Reshaping a minibinder against a SET domain protein

The surface this binder covers, on a SET domain-containing protein from Osteoglossocephalai, is a patchwork of loops, helices and strands that mixes charged, aliphatic and aromatic side chains. The 66-residue minibinder meets it with two helices. All structures and outcomes here are computed predictions, and none has been measured.

Target sequence: MRPPRAKIKPKDEAVKFSSLGQDKDGFEVKFINSVKGRGVFSRCNYNKGDFLLEYRGDVVTKKEYENRTRLYHDALKVFLFEFRYNGQQLCIDAAREDGSLGRLVNDDHVSPNSKMRTIAVNGKPHLCLFAIKDIKPGEEITYNYGDSDWPWRVK

Starting binder: GLAELEEQFRNYKRGYREESAKYKERLRENPDDRELQREFLFLKARFIREKGWLKREIAKERARLQ

In silico complex, binder last:
């Protein structure tokens, strides 16, 4: 017997999809133009606070980050999102094309509609985008890349 | 198709060159503008990601047609 449907809290939904390593339905990738490349667009209404997408990639330590970035073009470091988890400085490296949508979400430092938050999934950190305002179908999902603490920002 | 991917790649490279030139000119005039520096870095990052993706898609399509 299936359990009754329950209203899923945003954090619980983020844990579910992050555990599965899958993106939920309700988004589409479009090629925006020859300057911006691809972007991620909503196909649904989302309310402020809703879970959107995981920023999926390899969780790495500072040492591992240093090893990897010796091989990366400096601009690609923009896609390495730094965060703190249990007092430890970590990074998610989403440079690899893995089919996930979060890594395709574009920057908007003026008026983003989502924000990156750290969630714990089975004791391990994941980064997930949550809506910070209502989002209508057809709107592009964006966040402020400058929310990361990395050195491409002014030190 | 291959022809469409190749056109997309050419258009993307041209668009990037045009936007990059605008940023370089603005930064020449305002070299300490941190917001402009950040915006230009993000433009470069997107270009590298999308160029790499398009090159791989073109290579896949060429191999498929052989």
């Amino acid at each position: 017997m299936r359990p009754p449907r329950a209203k899923i809290k945003p954090k619980d939904e983020a844990v579910k999809f992050s555990s599965l390593g899958q993106d939920k339905d309700g988004f589409e990738v479009k090629f925006i133009n020859s300057v911006k490349g691809r972007g991620v667009f909503s196909r649904c209404n989302y309310n402020k606070g809703d879970f959107l997408l995981e920023y999926r990639g390899d969780v790495v330590t500072k040492k591992e980050y240093e090893n990897r970035t010796r091989l990366y073009h400096d601009a690609l470091k923009v896609f390495l999102f730094e965060f703190r988890y249990n007092g430890q400085q970590l990074c998610i490296d989403a440079a690899r094309e893995d089919g996930s949508l979060g890594r395709l979400v574009n920057d908007d430092h003026v008026s983003p509609n989502s924000k990156m938050r750290t969630i714990a999934v089975n004791g391990k950190p994941h980064l997930c985008l949550f809506a910070i305002k209502d989002i209508k179908p057809g709107e592009e999902i964006t966040y402020n890349y400058g929310d990361s603490d990395w050195p491409w920002r002014v030190k | 198709g291959l022809a469409e991917l190749e056109e997309q790649f050419r258009n993307y490279k041209r668009g990037y060159r045009e936007e990059s030139a605008k940023y370089k000119e603005r930064l020449r005039e305002n070299p300490d503008d941190r917001e402009l520096q950040r915006e230009f870095l993000f433009l470069k990052a997107r270009f590298i990601r999308e160029k790499g993706w398009l090159k791989r898609e073109i290579a896949k399509e060429r191999a498929r047609l052989q």

Each mutant is built from the best design so far and compared with it. Replacements are always in the binder, and the partners they touch belong to the target.

The first mutant is N11D+A45K. Asn11 grazes target Ser34, while Ala45 sits against Ala75, Val78 and Phe79. Predicted affinity decreases. Lys45 reaches Val78 and Tyr145, but neighboring binder residues lose hydrophobic contacts, suggesting that lysine fits poorly in these surroundings.

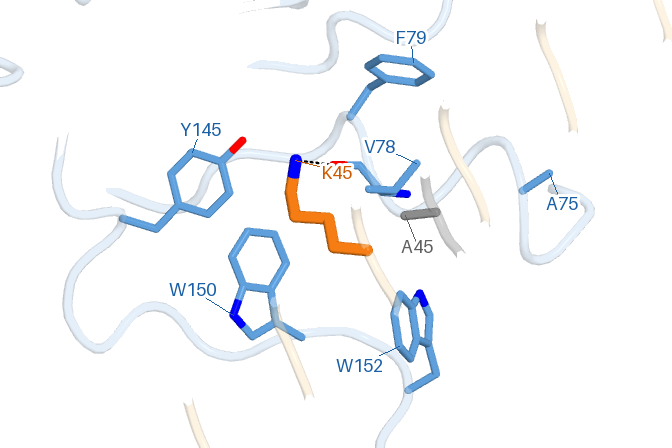
A45K near target Val78, Phe79 and Tyr145, with the old side chain gray, the new one orange and target residues blue. In every panel, a dashed line is a polar contact in that particular model; some don't hold up in repeat predictions, and the text doesn't count them.

In R38Y+F42V, binder Arg38 starts without a steady partner, and Phe42 touches target Val78, Asp107 and Tyr145. The calculation favors the pair, which is carried forward. Tyr38 hydrogen-bonds to Asp107 and lies against His109, Trp152 and Arg153, while Val42 keeps Asp107. Putting an idle position to work probably helps.

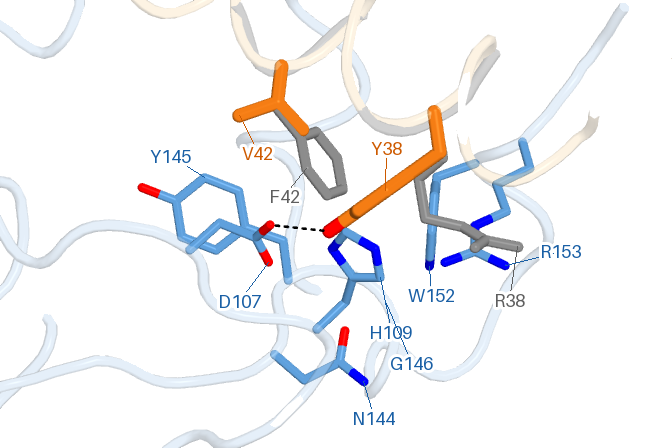
R38Y+F42V beside target Asp107, His109 and Trp152.

Q8I+E35Q replaces a glutamine resting on target Phe31 and a glutamate bonded to His109 and Arg153. Predicted affinity is essentially unchanged, and neither replacement is kept. Ile8 still covers Phe31 and Gln35 still hydrogen-bonds to His109, so the salt bridge to Arg153 seems dispensable.

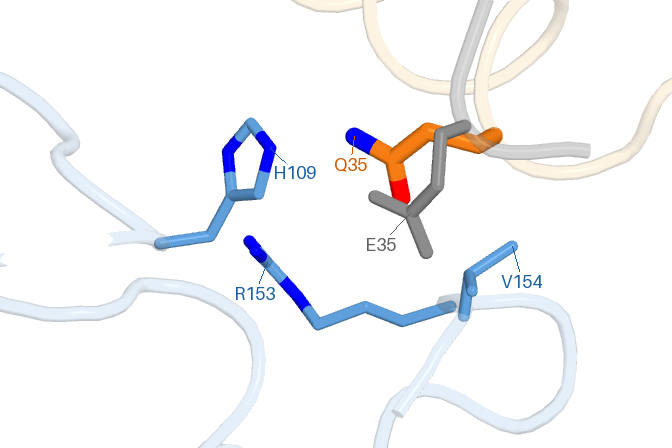
E35Q with target His109 and Arg153.

Next comes K44Q+R46Y, where Lys44 touches target Ala75 and Arg46 bonds to the backbone of Lys36. This mutant is predicted to bind better and becomes the best design so far. Gln44 makes little contact, but Tyr46 lies against Lys36, Asn106 and Tyr145 and bonds to the Asp107 backbone. A ring with a polar tip appears to suit this site.

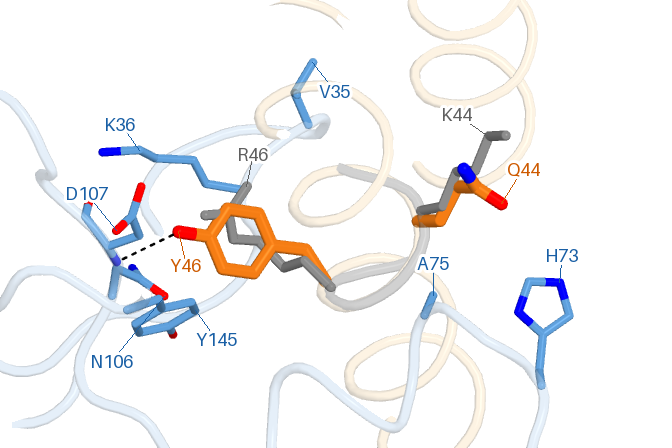
K44Q+R46Y among target Lys36, Ala75, Asn106, Asp107 and Tyr145.

E39A+R49E removes Glu39, which brushes target His109, and Arg49, which bonds to Asn106 and the backbone of target Lys36 and Arg38. Predicted affinity decreases sharply. Ala39 has no steady partner, and Glu49 forms salt bridges with target Arg38 and Arg103 but approaches the acidic Glu97. The new charge pairs apparently cannot replace arginine's hydrogen bonds.

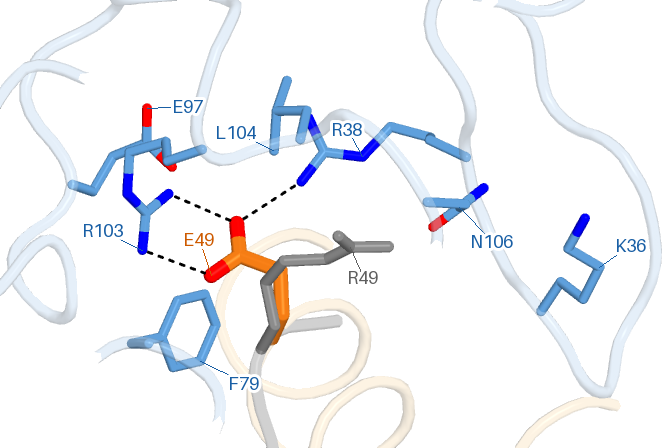
R49E with target Arg38, Glu97, Arg103 and Asn106.

L43W+Y46I changes the leucine on target Val35 and the tyrosine spanning Lys36, Asn106 and Tyr145. It is disfavored by the calculation. Trp43 stays on Val35, whereas Ile46 retains only Lys36, so the loss of tyrosine's reach and hydrogen bond is the likelier cause.

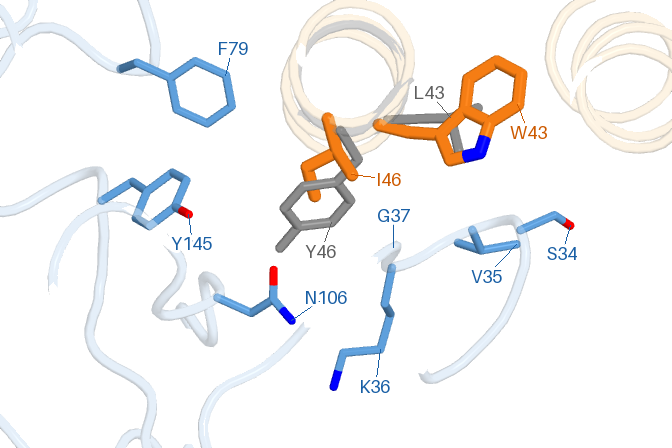
L43W+Y46I near target Val35, Lys36, Asn106 and Tyr145.

In Y12T+L43M, the outgoing Tyr12 covers target Phe31, Ser34 and Gly37, and Leu43 touches Val35. Predicted affinity increases, and both replacements stay. Thr12 only skims Ser34 and Met43 keeps Val35, so the contacts do not explain the gain.

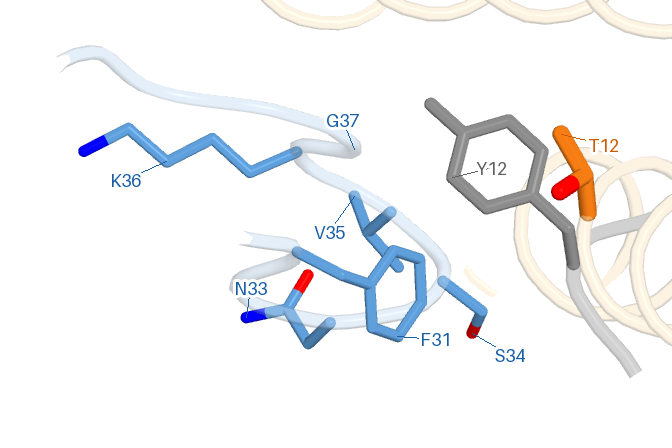
Y12T beside target Phe31, Ser34 and Gly37.

M43W+A45W puts tryptophans where Met43 meets target Val35 and Ala45 meets Ala75, Val78 and Phe79. The mutant is predicted to bind far worse and cannot be placed reliably on the target. The added rings may be too bulky for the helix to seat.

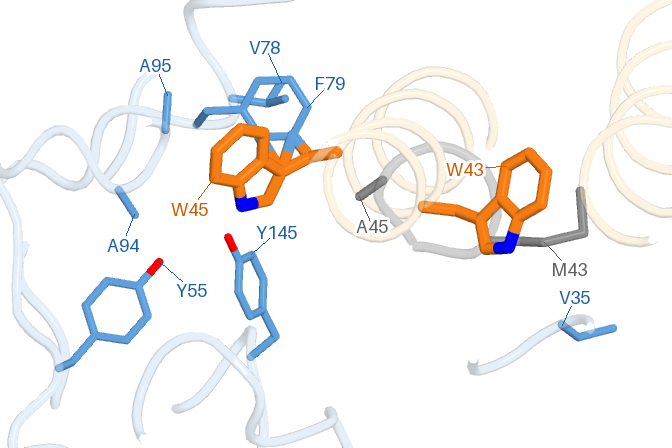
M43W+A45W with target Val35, Val78, Phe79 and Tyr145.

R34F+E50Y alters Arg34, which lacks a steady partner, and Glu50, which holds target Arg38 by a salt bridge and a backbone hydrogen bond. The calculation strongly disfavors it. No dependable binding arrangement emerges, plausibly because the charge pair is gone.

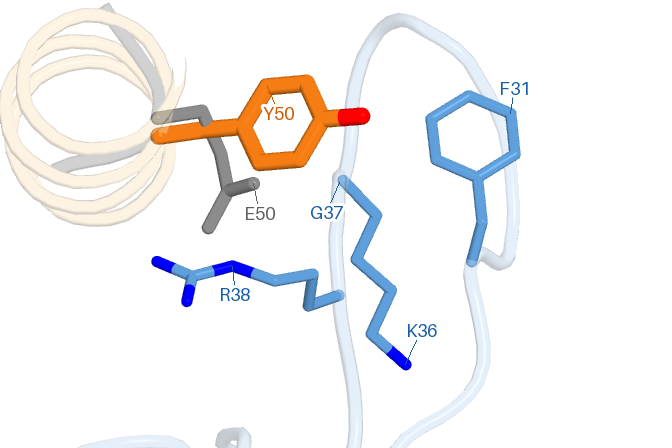
E50Y, overlaid on the earlier design's pose, near target Gly37 and Arg38.

Y38R+Y46R restores the original arginines in place of tyrosines that both bond to target Asp107. A large decrease in predicted affinity follows. Binder Arg38 gains a salt bridge to Asp107 and Arg46 bonds to Asn106, but position 46 no longer touches Lys36 or Tyr145. Polar bonds seem a poor substitute for aromatic packing here.

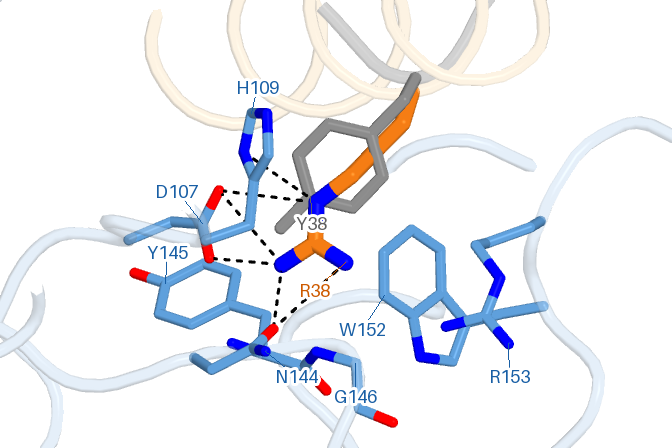
Y38R among target Asp107, His109, Asn144 and Trp152.

Q8D+N11T+A45Y+Y46W spans both helices. Gln8 and Asn11 lie by target Phe31 and Ser34, Ala45 faces Val78 and Phe79, and Tyr46 bonds to Asp107. Binding is predicted to be much worse. Tyr45 reaches Tyr145 and Arg103, and Trp46 bonds to Asn106, but Asp8 leaves Phe31 and position 46 loses Asp107. Those losses or crowding by the larger rings could be responsible.

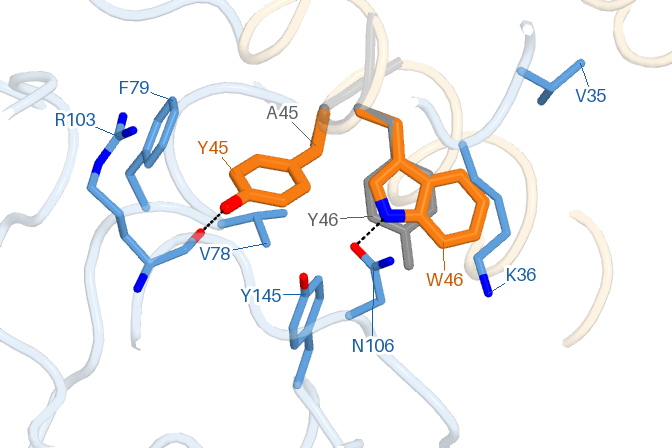
A45Y+Y46W with target Phe79, Arg103, Asn106 and Tyr145.

In V42Y+Y46V+R49V+R56K, the old Val42 and Tyr46 share target Tyr145, Arg49 bonds to the target backbone, and Arg56 pairs with Glu97. Predicted affinity falls steeply, leaving no trustworthy model of the complex. Removing the hydrogen-bonding groups at 46 and 49 together is a likely contributor.

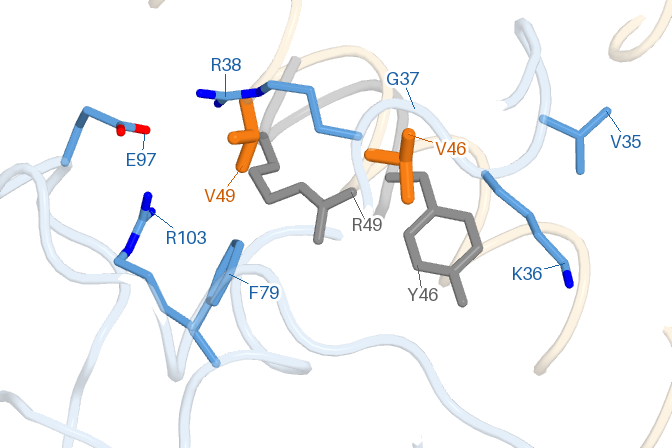
Y46V+R49V near target Lys36, Arg38 and Phe79.

T12S+L41T trims Thr12, barely in reach of target Ser34, and Leu41, which touches Asp74, Ala75, Val78 and Trp152. The calculation finds little difference, and the pair is not adopted. Ser12 still skims Ser34 and Thr41 keeps only Ala75, suggesting that leucine's broad contact adds little.

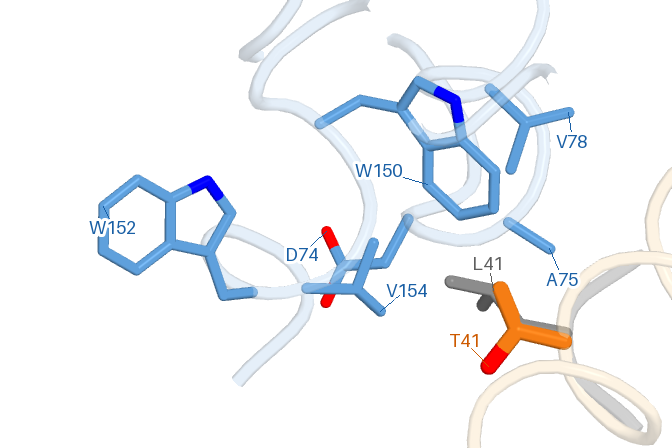
L41T beside target Asp74, Ala75, Val78 and Trp152.

Y38R+V42I+Q44K+Y46R replaces both tyrosines at target Asp107, along with Val42 on Tyr145 and Trp152 and Gln44 near Ala75. It is heavily disfavored by the calculation. Ile42 adds Asp107, Lys44 settles on Ala75 and the new arginines find polar partners, yet binder Arg49 loses its bonds to target Lys36, Arg38 and Asn106. Again the tyrosines look hard to replace.

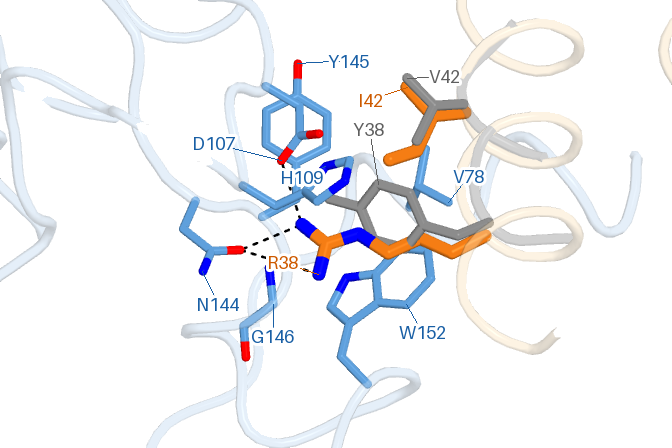
Y38R+V42I with target Asp107, His109, Tyr145 and Trp152.

G15V+Y38I+L41F+R56Y changes Gly15 near target Ser34, Tyr38 and Leu41 on Trp152, and Arg56 opposite Glu97. This mutant is predicted to bind far worse. Its placement is uncertain, so blame is hard to assign, though the groups that bonded to Asp107 and Glu97 are gone.

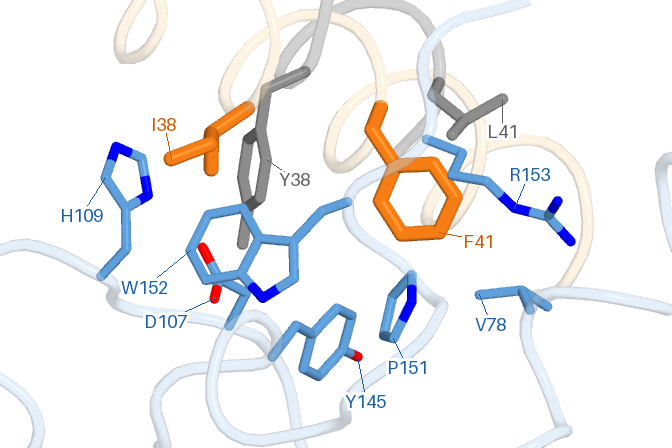
Y38I+L41F near target Val78, Asp107, His109 and Trp152.

L41I+V42Y acts on neighbors that both touch target Trp152, with Val42 also on Tyr145. Predicted affinity decreases greatly. Ile41 keeps Asp74 and Trp152, and Tyr42 keeps Tyr145, but binder Glu35 and Tyr38 lose their bonds to His109 and Asp107. A large ring at 42 may displace this stretch of helix.

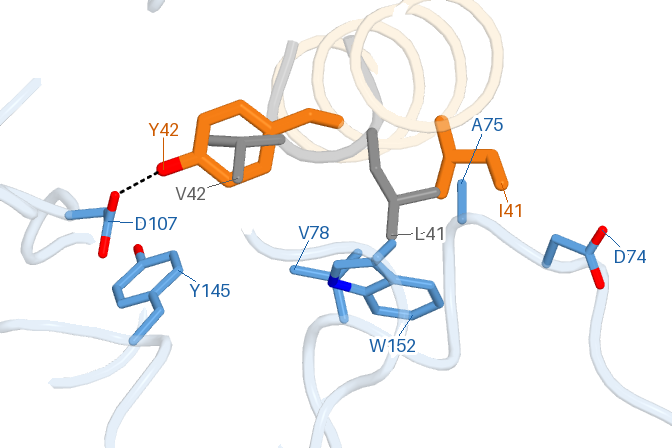
L41I+V42Y with target Asp74, Asp107, Tyr145 and Trp152.

In N11M+R34K+I48T+E50L, Asn11 and Arg34 have little contact, Ile48 touches target His73 and Leu76, and Glu50 pairs with target Arg38. The calculation disfavors the set. Met11 and Lys34 remain peripheral, Thr48 keeps Leu76, and Leu50 rests on Ser34 and Gly37. The missing salt bridge is again a reasonable suspect.

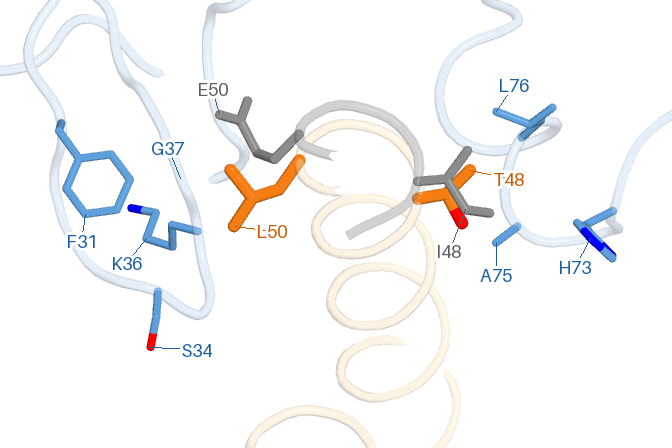
I48T+E50L near target Ser34, Gly37, His73 and Leu76.

Y38I+L41M exchanges the tyrosine on target Asp107 and His109 and the leucine on Ala75, Val78 and Trp152. Weaker binding is predicted. Met41 preserves most of leucine's contacts while Ile38 touches only Trp152, which points to position 38.

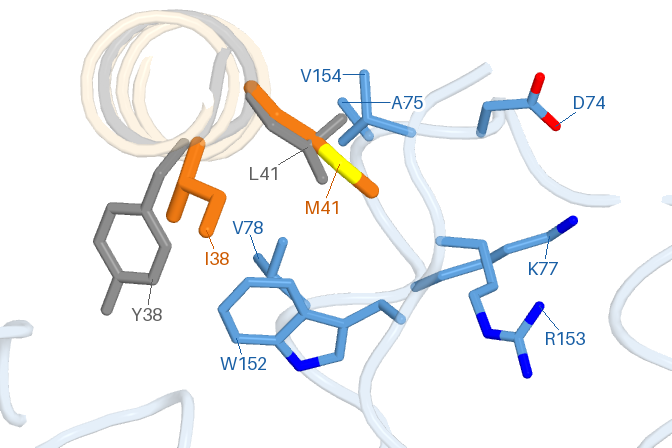
Y38I+L41M beside target Ala75, Val78 and Trp152.

G15A+Y16F+L41A+A45K involves Gly15 near target Ser34, Tyr16 with no steady partner, and Leu41 and Ala45, which share Ala75 and Val78. Predicted affinity increases, and all four are kept. Ala15 meets Ser34, Phe16 stays off the target, and Ala41 touches Trp152. Lys45 runs along Val78, Phe79 and Trp152 and hydrogen-bonds to Tyr145, whose backbone also gains a bond from binder Tyr38. A45K was disfavored in the first mutant, so context seems to matter. Smaller residues at 41 and 42 may now leave room for it, although no mutant isolates this.

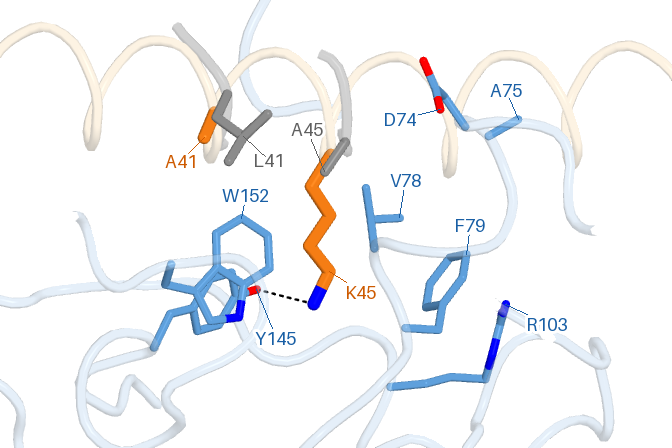
L41A+A45K among target Val78, Phe79, Tyr145 and Trp152.

The best design overall is Y12T+G15A+Y16F+R38Y+L41A+F42V+L43M+K44Q+A45K+R46Y. Its interface is modelled with confidence, and it is predicted to bind far better than the start.

Final binder: GLAELEEQFRNTKRAFREESAKYKERLRENPDDRELQYEFAVMQKYFIREKGWLKREIAKERARLQ

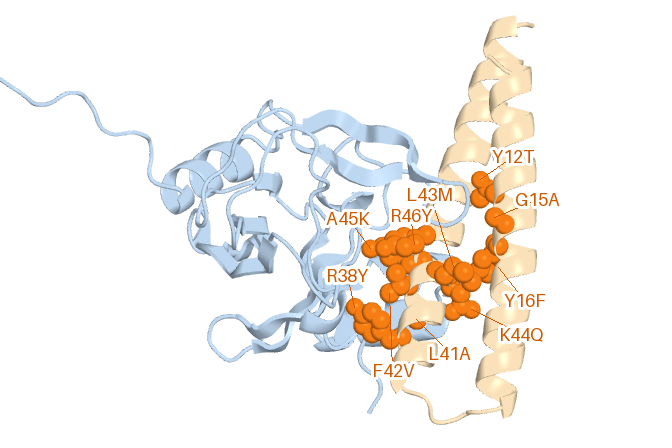
The final complex, with the target pale blue, the binder pale orange and side chains that differ from the start as orange spheres.

The predictions favor an interface carried by the binder's second helix. Tyrosines at 38 and 46 combine ring packing with hydrogen bonds to target Asp107. Arginine at 49 bonds to the target backbone, glutamate at 50 pairs with target Arg38, and arginine at 56 pairs with target Glu97. Lysine at 45 is favored alongside compact residues at 41 and 42, while the first helix tolerates a small side chain at 12.

Because replacements always came in groups, these preferences are inferences. The calculation disfavors designs that swap either tyrosine for arginine or an aliphatic residue, give up binder Arg49 or Glu50, or place a bulky aromatic at 42 or 45.